Engineer: The target is an XRE family transcriptional regulator: MQSVPPLKLSAARNNAGLTQKEAAEKLGISYQTLSQYERNPSGVKLGMLQKMSELYGIPIEFIFFK

The starting design is an antibody Fv: VH: EVKLVESGGGLVKLGGSLKLSCAASGFTSGSNVMSWVRQTPEKRLELVAAINLTTGKIYYPDTVKGLFTISRDNAKNTLYLQMSRLKSEDTALYYCTRLITDTSRGRYDSYWGQGTSVTVSS VL: DIVLTQSTSSLSASLGDRVTITCRASQDVLIFLSWYQQRPDGTVKLLIYYISFLASGVPSRFSGSGSGTDYSLTITNLEQEDIATYFCQQYNLGGKSTFGGGTKLEIK

The two are predicted to dock like this:
Amino acid sequence: MQSVPPLKLSAARNNAGLTQKEAAEKLGISYQTLSQYERNPSGVKLGMLQKMSELYGIPIEFIFFK
Amino acid sequence: EVKLVESGGGLVKLGGSLKLSCAASGFTSGSNVMSWVRQTPEKRLELVAAINLTTGKIYYPDTVKGLFTISRDNAKNTLYLQMSRLKSEDTALYYCTRLITDTSRGRYDSYWGQGTSVTVSS
Amino acid sequence: DIVLTQSTSSLSASLGDRVTITCRASQDVLIFLSWYQQRPDGTVKLLIYYISFLASGVPSRFSGSGSGTDYSLTITNLEQEDIATYFCQQYNLGGKSTFGGGTKLEIK
């Protein structure tokens, strides 16, 4: 098991080739809500992180913040 | 089982055009990026086109933008590379590649075909 | 664009040896660094993804490590079938990627 620092949500989205607007649409939230999540990921609920993990193609353990 | 078979390479004159094909079989679910990567005579690997089949996003490096076009035929599960205004530096072995990721199944697989050779001559 | 530099282009070692191949990135590539093996017949296989994750079917004598801009592929108990050229790659799912220049491994 390798320990790595968490990725920023914006880095995971950028790796998927998605803009904030494109990602927000696919996640079912507003662009403003996604921008807020990227600035303050600790407030993002687990269900939304799971959606992001699936959309961005990144295992959730790389984007989970306490 | 995922399998990639390239075809369409050959000898072509400077300024000419050529269309490469990549037949893909064995596809399953997940995020899916297909690409064309060429290996030059100096053995360097260069991405020349990519398409994310899940999002529809397409990428070209500046060296081939406007000259190469990636496309697909979903019914035939075939990826194409249309090359135009070919130059001597386009001489290479052209690989088709496929990256499949599925975070729910822990899948991360990268597949490469055998390559199809393109030689650009004067 | 991100430039990947493999400072050693060719490397000779004996069967059973431990070898380390390095890759330096022009900027931090986070977790998006992979290693590929290209055999003399031209076949290409993924060895390592996310810096250190072993790809399916790859022997455990292969391992990857690194962070920031400095990355390594290590092969232990070198075997004859390990004669190949090894490439590092940085990539994203938007399709953009670059490759290192390759390190050719020969068994003496």

How does it sit?

Analyst: All structures and binding outcomes here are computed, not measured. Binder residues carry HC or LC for heavy or light chain, numbered sequentially along each; unlabelled residues are the target's.

LC Leu30, Ile31, Phe32, Tyr50 and Phe53 cover a hydrophobic patch formed by the target's Leu7, Ile58, Pro59 and Phe62. The backbone of CDR-L3 hydrogen-bonds to Asn15. HC Thr103 lies along Gly57 to Pro59, and HC Lys57 forms a salt bridge with Glu22.

Engineer: HC Thr55 rests on Leu18, and LC Gly94 bonds backbone to backbone with Asn15. Does HC T55A with LC G94S improve binding?

Analyst: No, the prediction is roughly neutral, so the starting design remains our reference. HC Ala55 loses Leu18, while HC Lys57 gains a hydrogen bond to the Gly17 backbone. LC Ser94 keeps the Asn15 bond, which apparently doesn't require glycine.

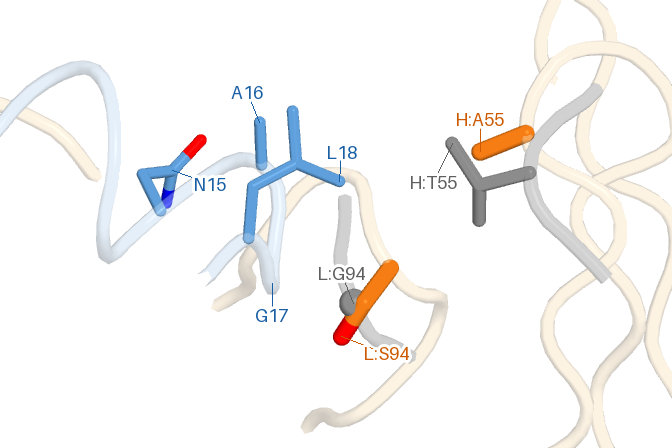
LC G94S and HC T55A near Asn15 and Leu18, with old side chains gray, new ones orange and target residues blue. The close-ups each come from a single predicted structure, whose polar contacts are dashed; only those that persist from model to model count as bonds in the text.

Engineer: LC Phe32 touches Leu7, Asn15 and Ile58; LC Leu93 touches Gly57 and shares a backbone bond with Asn15. Predict how LC F32T with LC L93R affects complex formation.

Analyst: It is predicted to be strongly disfavoured. No reliable pose emerges. Losing the aromatic ring is a plausible cause, but this mutant can't separate the edits.

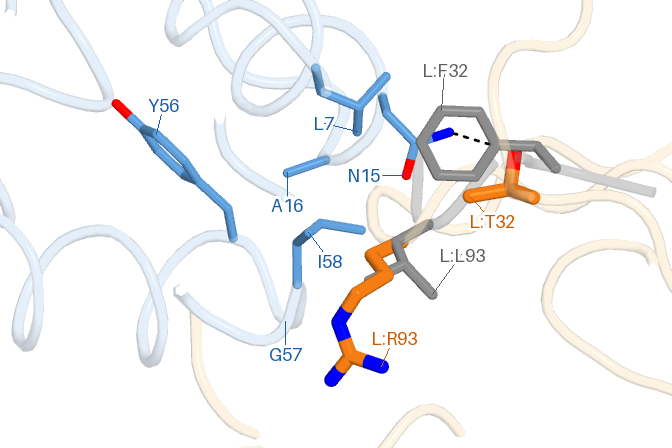
LC L93R and LC F32T with target Leu7, Asn15, Gly57 and Ile58.

Engineer: LC Ile31 touches Leu7 and Phe62. LC Tyr50 bonds to the Gly57 backbone and covers Pro59 and Phe62, while LC Asn92 and LC Leu93 meet Asn15. What do LC I31V, Y50R, N92S and L93R do to the interaction?

Analyst: They loosen the modelled interaction. LC Arg50 keeps Phe62 and bonds to the Pro5 backbone, but the other new residues only graze the target. Thinner packing probably contributes.

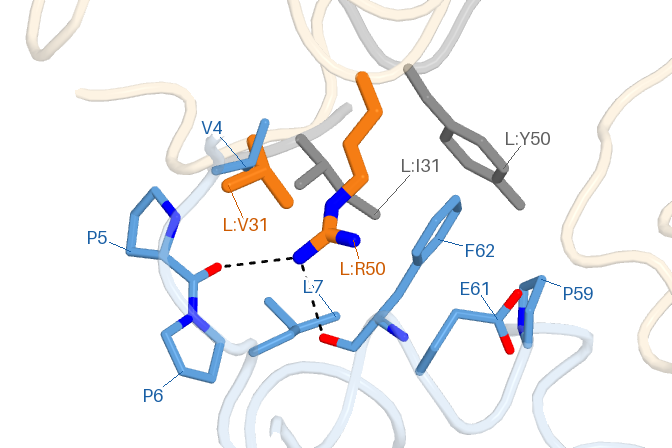
LC Y50R and LC I31V with target Pro5, Leu7, Pro59 and Phe62.

Engineer: HC Ser31, in CDR-H1, has no lasting contact. Would HC S31H bind any differently from the reference?

Analyst: Yes, it is predicted to bind more strongly, and becomes the reference. HC His31 hydrogen-bonds to the Leu55 backbone, probably spanning a gap too wide for serine, although LC Tyr91 loses its bond to Asn15.

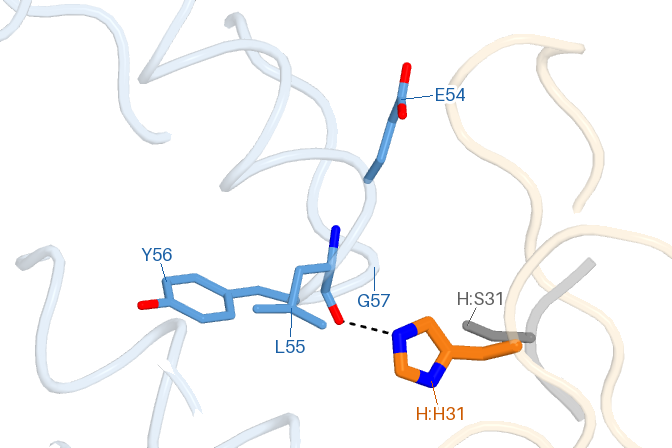
HC S31H with target Glu54, Leu55, Tyr56 and Gly57.

Engineer: In this reference, HC Thr55, HC Gly106 and LC Ser52 lack stable contacts, while LC Leu93 holds Asn15 and Gly57. In the model, do HC T55N, HC G106S, LC S52I and LC L93Q tighten or loosen the complex?

Analyst: They tighten the modelled complex, and all carry forward. HC Asn55 bonds to the Ala16 backbone and meets Leu18 and Lys26, HC Ser106 bonds to Glu61, and LC Ile52 lies against Ser3 and Val4. LC Gln93 only brushes Asn14 and Asn15. The wider footprint may outweigh that loss, though no single edit can take the credit.

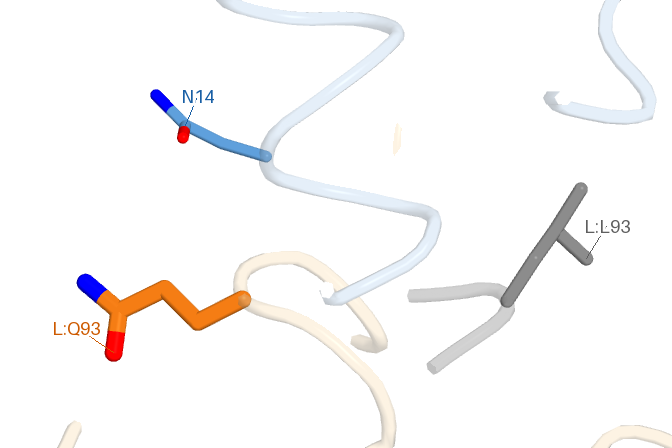
LC L93Q near target Asn14, with the old binder laid onto the new pose.

Engineer: LC Phe32 still sits against Leu7, Asn15 and Ile58. Does LC F32R improve binding?

Analyst: No, predicted binding is far worse, with no dependable pose. This edit stands alone, suggesting that the largely nonpolar site suits a phenyl ring much better than a flexible, charged side chain.

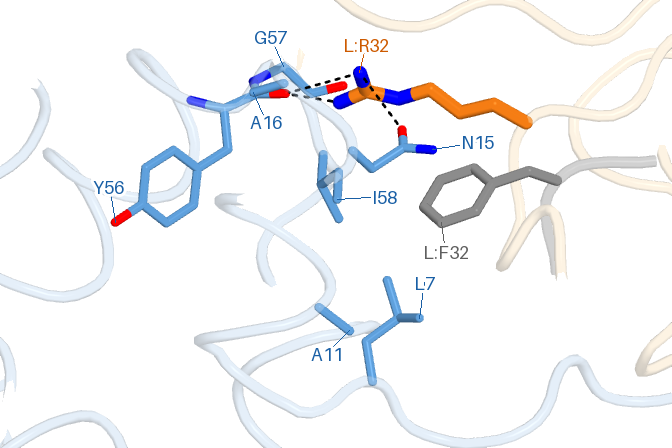
LC F32R with target Leu7, Ala11, Asn15 and Ile58.

Engineer: HC Thr101 bonds to the Gly57 backbone, and LC Asn92 now only skims Asn15. What is the prediction for complex formation with HC T101M and LC N92R?

Analyst: It is predicted to be favoured, making this mutant the reference. HC Met101 gives up the bond and just brushes Gly57, while LC Arg92 bonds to Asn15 through its own backbone. A better-seated CDR-L3 could explain the gain, but either edit may contribute.

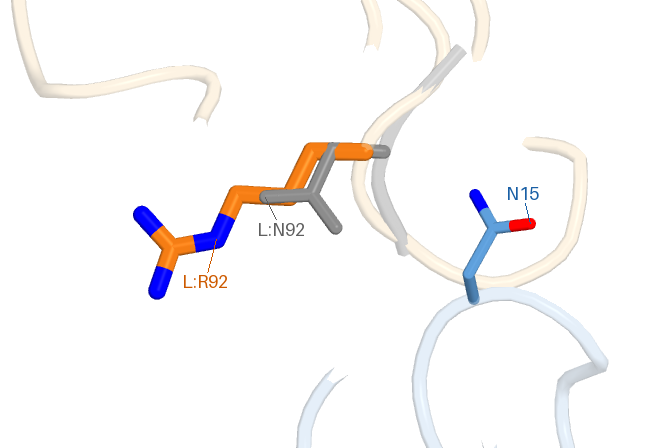
LC N92R beside target Asn15.

Engineer: HC Lys57 touches Gly17 and Leu18 and pairs with Glu22. LC Phe32 occupies its usual site, LC Phe53 covers Val4 and Phe62, and LC Arg92 holds Asn15. Say what HC K57F with LC F32H, F53I and R92T does to the interaction.

Analyst: It greatly loosens the predicted interaction, leaving no trustworthy pose. Replacing LC Phe32 is again a suspect, as is removing the charge opposite Glu22.

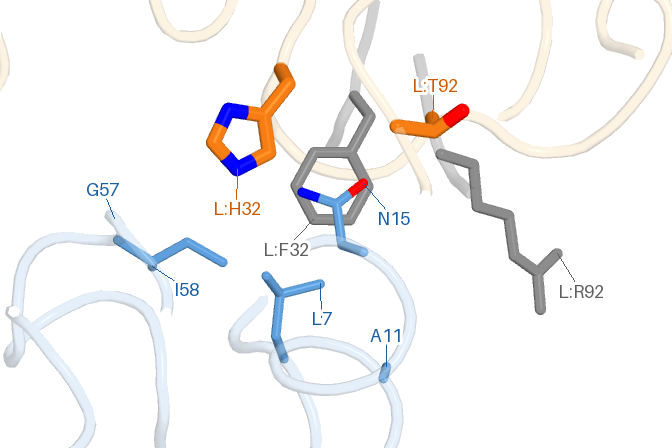
LC F32H and LC R92T with target Leu7, Asn15 and Ile58.

Engineer: LC Tyr50 now contacts only Phe62. Would LC Y50L change how the antibody binds?

Analyst: Yes, it is expected to bind more weakly. LC Leu50 still meets Phe62, and HC Tyr108 gains a bond to the Gly57 backbone, but LC Phe53 loses Val4. An aromatic ring may fit Phe62 and support the surrounding loop better.

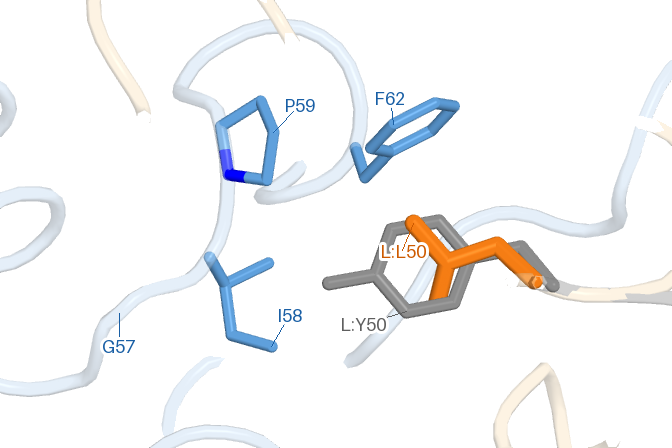
LC Y50L with target Gly57, Pro59 and Phe62.

Engineer: LC Ile31 touches Val4, Leu7 and Phe62; LC Phe32 touches Leu7, Asn15 and Ile58. LC Ile52 covers Ser3 and Val4, and LC Arg92 bonds to Asn15. Do LC I31L, F32N, I52T and R92E tighten or loosen the complex?

Analyst: They loosen the computed complex severely. No pose is certain enough to read contacts from, but the result fits a need for hydrophobic bulk at LC position 32.

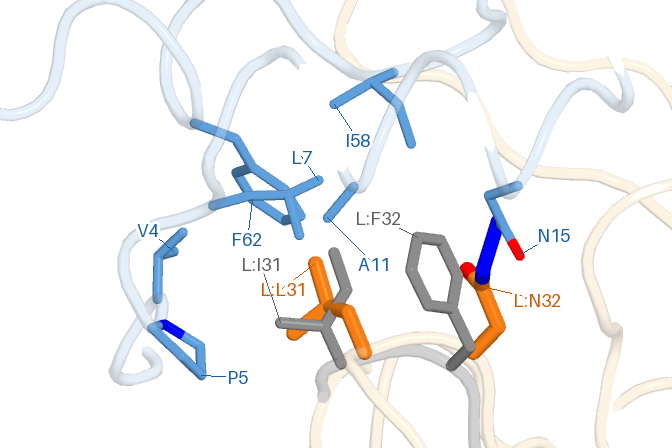
LC I31L and LC F32N with target Val4, Leu7, Asn15, Ile58 and Phe62.

Engineer: HC His31 bonds to Leu55 and lies on Tyr56 and Gly57. HC Ser106 currently has no firm contact, LC Ile51 touches Val4, and LC Arg92 holds Asn15. Do HC H31Y, HC S106G, LC I51T and LC R92N improve binding?

Analyst: No, they make predicted binding much worse. HC Tyr31 keeps the packing without the hydrogen bond, HC Gly106 makes no contact, LC Thr51 leaves Val4, and LC Asn92 merely grazes Asn14 and Asn15. Several losses may add up.

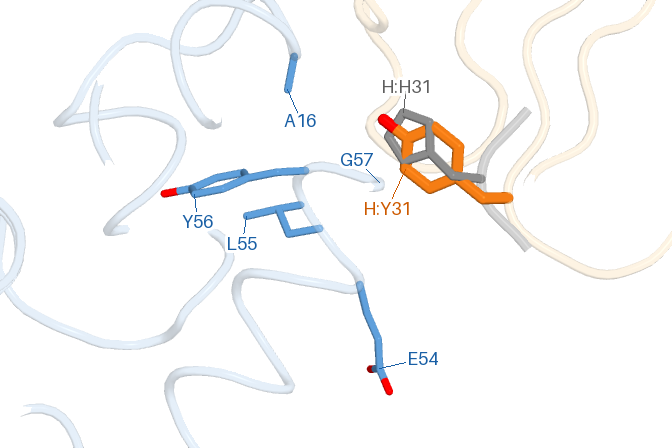
HC H31Y with target Leu55, Tyr56 and Gly57.

Engineer: HC His31 has those same contacts, LC Ile52 covers Ser3 and Val4, and LC Tyr91 and LC Arg92 both bond to Asn15. Predict the effect of HC H31Y with LC I52R, Y91S and R92H on complex formation.

Analyst: It is predicted to be essentially unaffected, so the reference stays. HC Tyr31 packs as before, LC Arg52 retains Val4, and LC Ser91 and LC His92 keep the backbone bonds to Asn15. Those side chains seem replaceable while the bonds survive, and HC H31Y alone is unlikely to explain the previous drop.

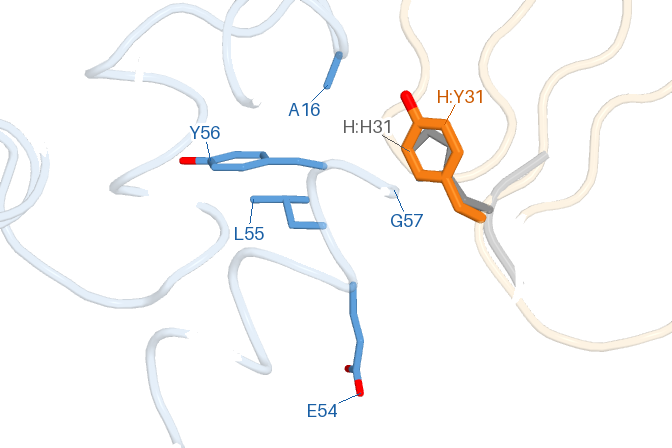
HC H31Y with target Ala16 and Glu54 to Gly57.

Engineer: HC Asn55 bonds to the Ala16 backbone and touches Leu18. What does the reversion HC N55T do to the interaction?

Analyst: Nothing notable; the modelled interaction holds, and the reference keeps asparagine. HC Thr55 touches Leu18 without the hydrogen bond, so that bond probably adds little. LC Phe53 loses Val4 here too, so that loss alone hardly explains the LC Y50L result.

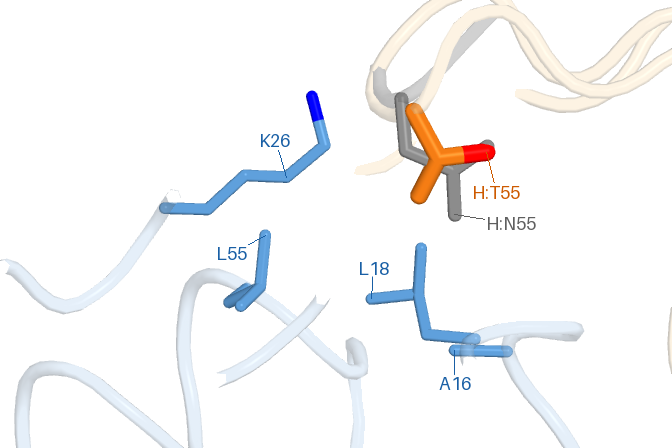
HC N55T with target Ala16, Leu18 and Lys26.

Engineer: HC His31 holds Leu55, LC Leu30 touches Leu7, LC Arg92 bonds to Asn15, and LC Gln93 skims Asn14 and Asn15. Would HC H31S with LC L30E, R92N and Q93P bind any differently?

Analyst: Yes, far more weakly in the prediction. HC Ser31 loses contact, LC Asn92 loses the backbone bond, and LC Pro93 remains marginal. LC Glu30 puts a charge against nonpolar Leu7, which plausibly compounds the damage.

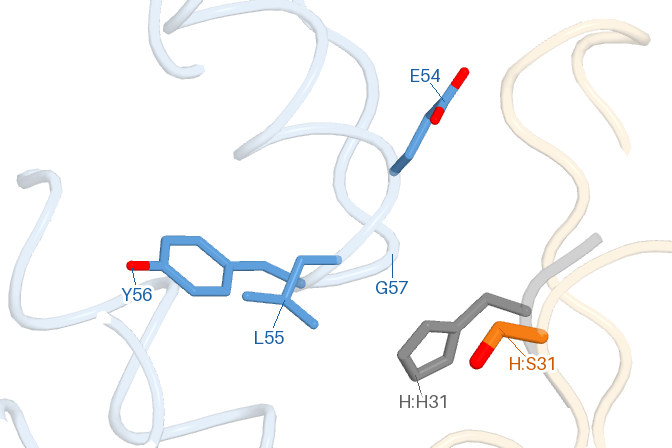
HC H31S with target Glu54, Leu55, Tyr56 and Gly57.

Engineer: HC Thr54 only just reaches Leu55. Does HC T54I tighten or loosen the complex?

Analyst: Neither; the modelled complex is about as stable, and the edit isn't kept. HC Ile54 finds no steady partner, suggesting this position is peripheral.

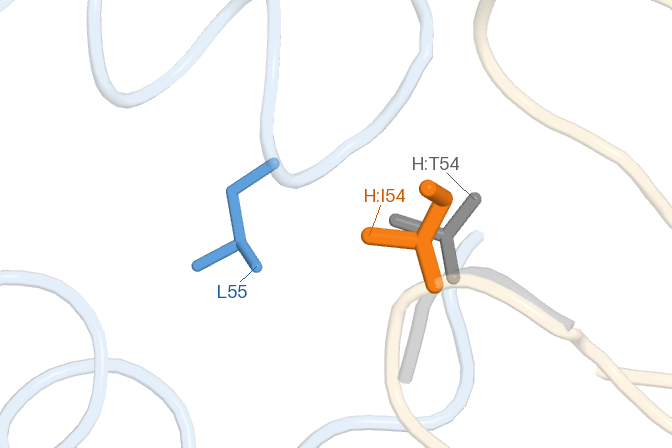
HC T54I near target Leu55.

Engineer: HC Leu99, in CDR-H3, makes no consistent contact with the target. Does HC L99E improve binding?

Analyst: Yes, predicted binding improves, and this mutant becomes the reference. HC Glu99 has no steady contact either, so the contacts don't explain the gain. An effect on loop shape or overall charge is only a guess.

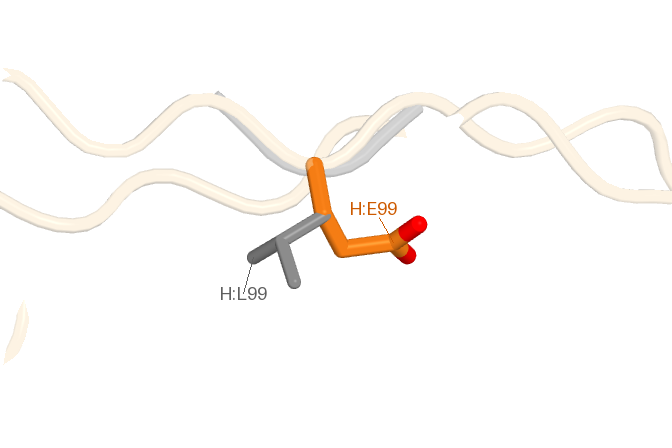
HC L99E, with no target residue close enough to be drawn.

Engineer: HC Lys57 meets Leu18 and Glu22, LC Leu30 touches Leu7, LC Tyr50 touches Phe62, and LC Tyr91 bonds to Asn15. Predict complex formation for HC K57R with LC L30I, Y50Q and Y91Q.

Analyst: It is predicted to be strongly disfavoured. HC Arg57 keeps the salt bridge, LC Gln91 the backbone bond, and LC Gln50 the Phe62 contact. However, LC Ile30 only grazes Leu7 and Ala11, LC Ile31 loses Phe62, and LC Arg92 loses its Asn15 bond. Poorer light-chain seating probably outweighs new heavy-chain contacts, such as HC Arg57 bonding to the Gly17 backbone.

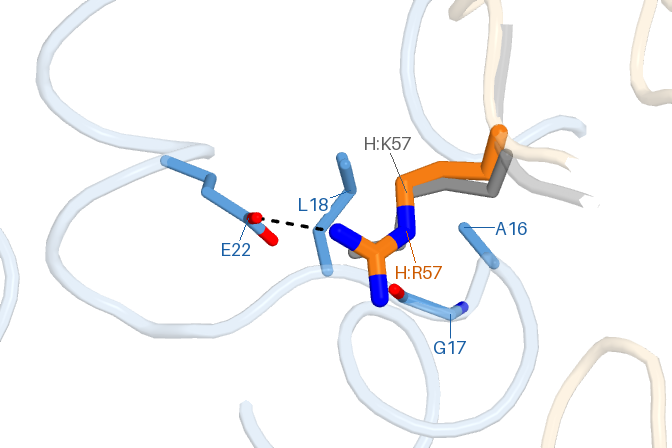
HC K57R with target Gly17, Leu18 and Glu22.

Engineer: Which design is best overall?

Analyst: The one carrying HC S31H, T55N, L99E, T101M and G106S with LC S52I, N92R and L93Q. It is predicted to bind far better than the start, with a confidently modelled interface: VH: EVKLVESGGGLVKLGGSLKLSCAASGFTSGHNVMSWVRQTPEKRLELVAAINLTNGKIYYPDTVKGLFTISRDNAKNTLYLQMSRLKSEDTALYYCTREIMDTSRSRYDSYWGQGTSVTVSS VL: DIVLTQSTSSLSASLGDRVTITCRASQDVLIFLSWYQQRPDGTVKLLIYYIIFLASGVPSRFSGSGSGTDYSLTITNLEQEDIATYFCQQYRQGGKSTFGGGTKLEIK

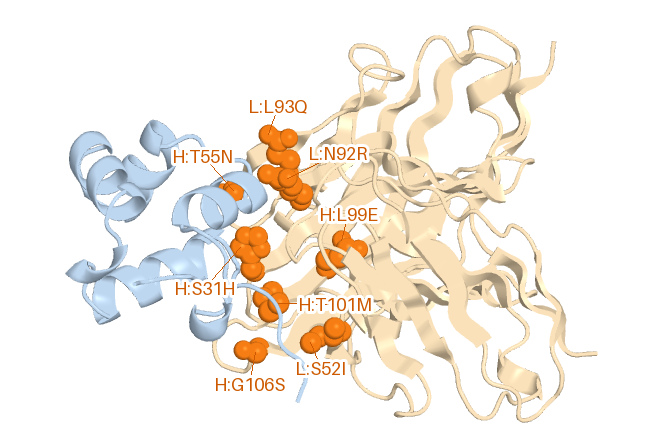
The whole final complex, with the target pale blue, the binder pale orange and side chains that differ from the start as orange spheres.

Engineer: What does this target want from a binder?

Analyst: The predictions favour hydrophobic cover for Val4, Leu7, Ile58 and Phe62. The clearest preferences are the aromatic LC Phe32 and LC Tyr50, each supported by a single edit. Around them sit the nonpolar LC Leu30, Ile31, Ile51, Ile52 and Phe53, whose individual contributions are less certain.

They also favour a CDR-L3 that presents its backbone to Asn15 at LC positions 91, 92 and 94. Side chains can vary there: arginine or histidine at LC 92 can support the bond, whereas asparagine doesn't.

HC His31 is favoured over serine for reaching Leu55 to Gly57, and tyrosine appears tolerable. HC Thr103 lies along Gly57 to Pro59, the positive HC Lys57 faces Glu22, and HC Ser106 bonds to Glu61, though none is tested alone. HC Glu99 helps for unexplained reasons, while HC positions 54 and 55 tolerate the edits tried.

The predictions argue against polar or charged replacements for LC Phe32, giving up the ring of LC Tyr50, and combinations that thin the hydrophobic packing while pulling CDR-L3 off Asn15.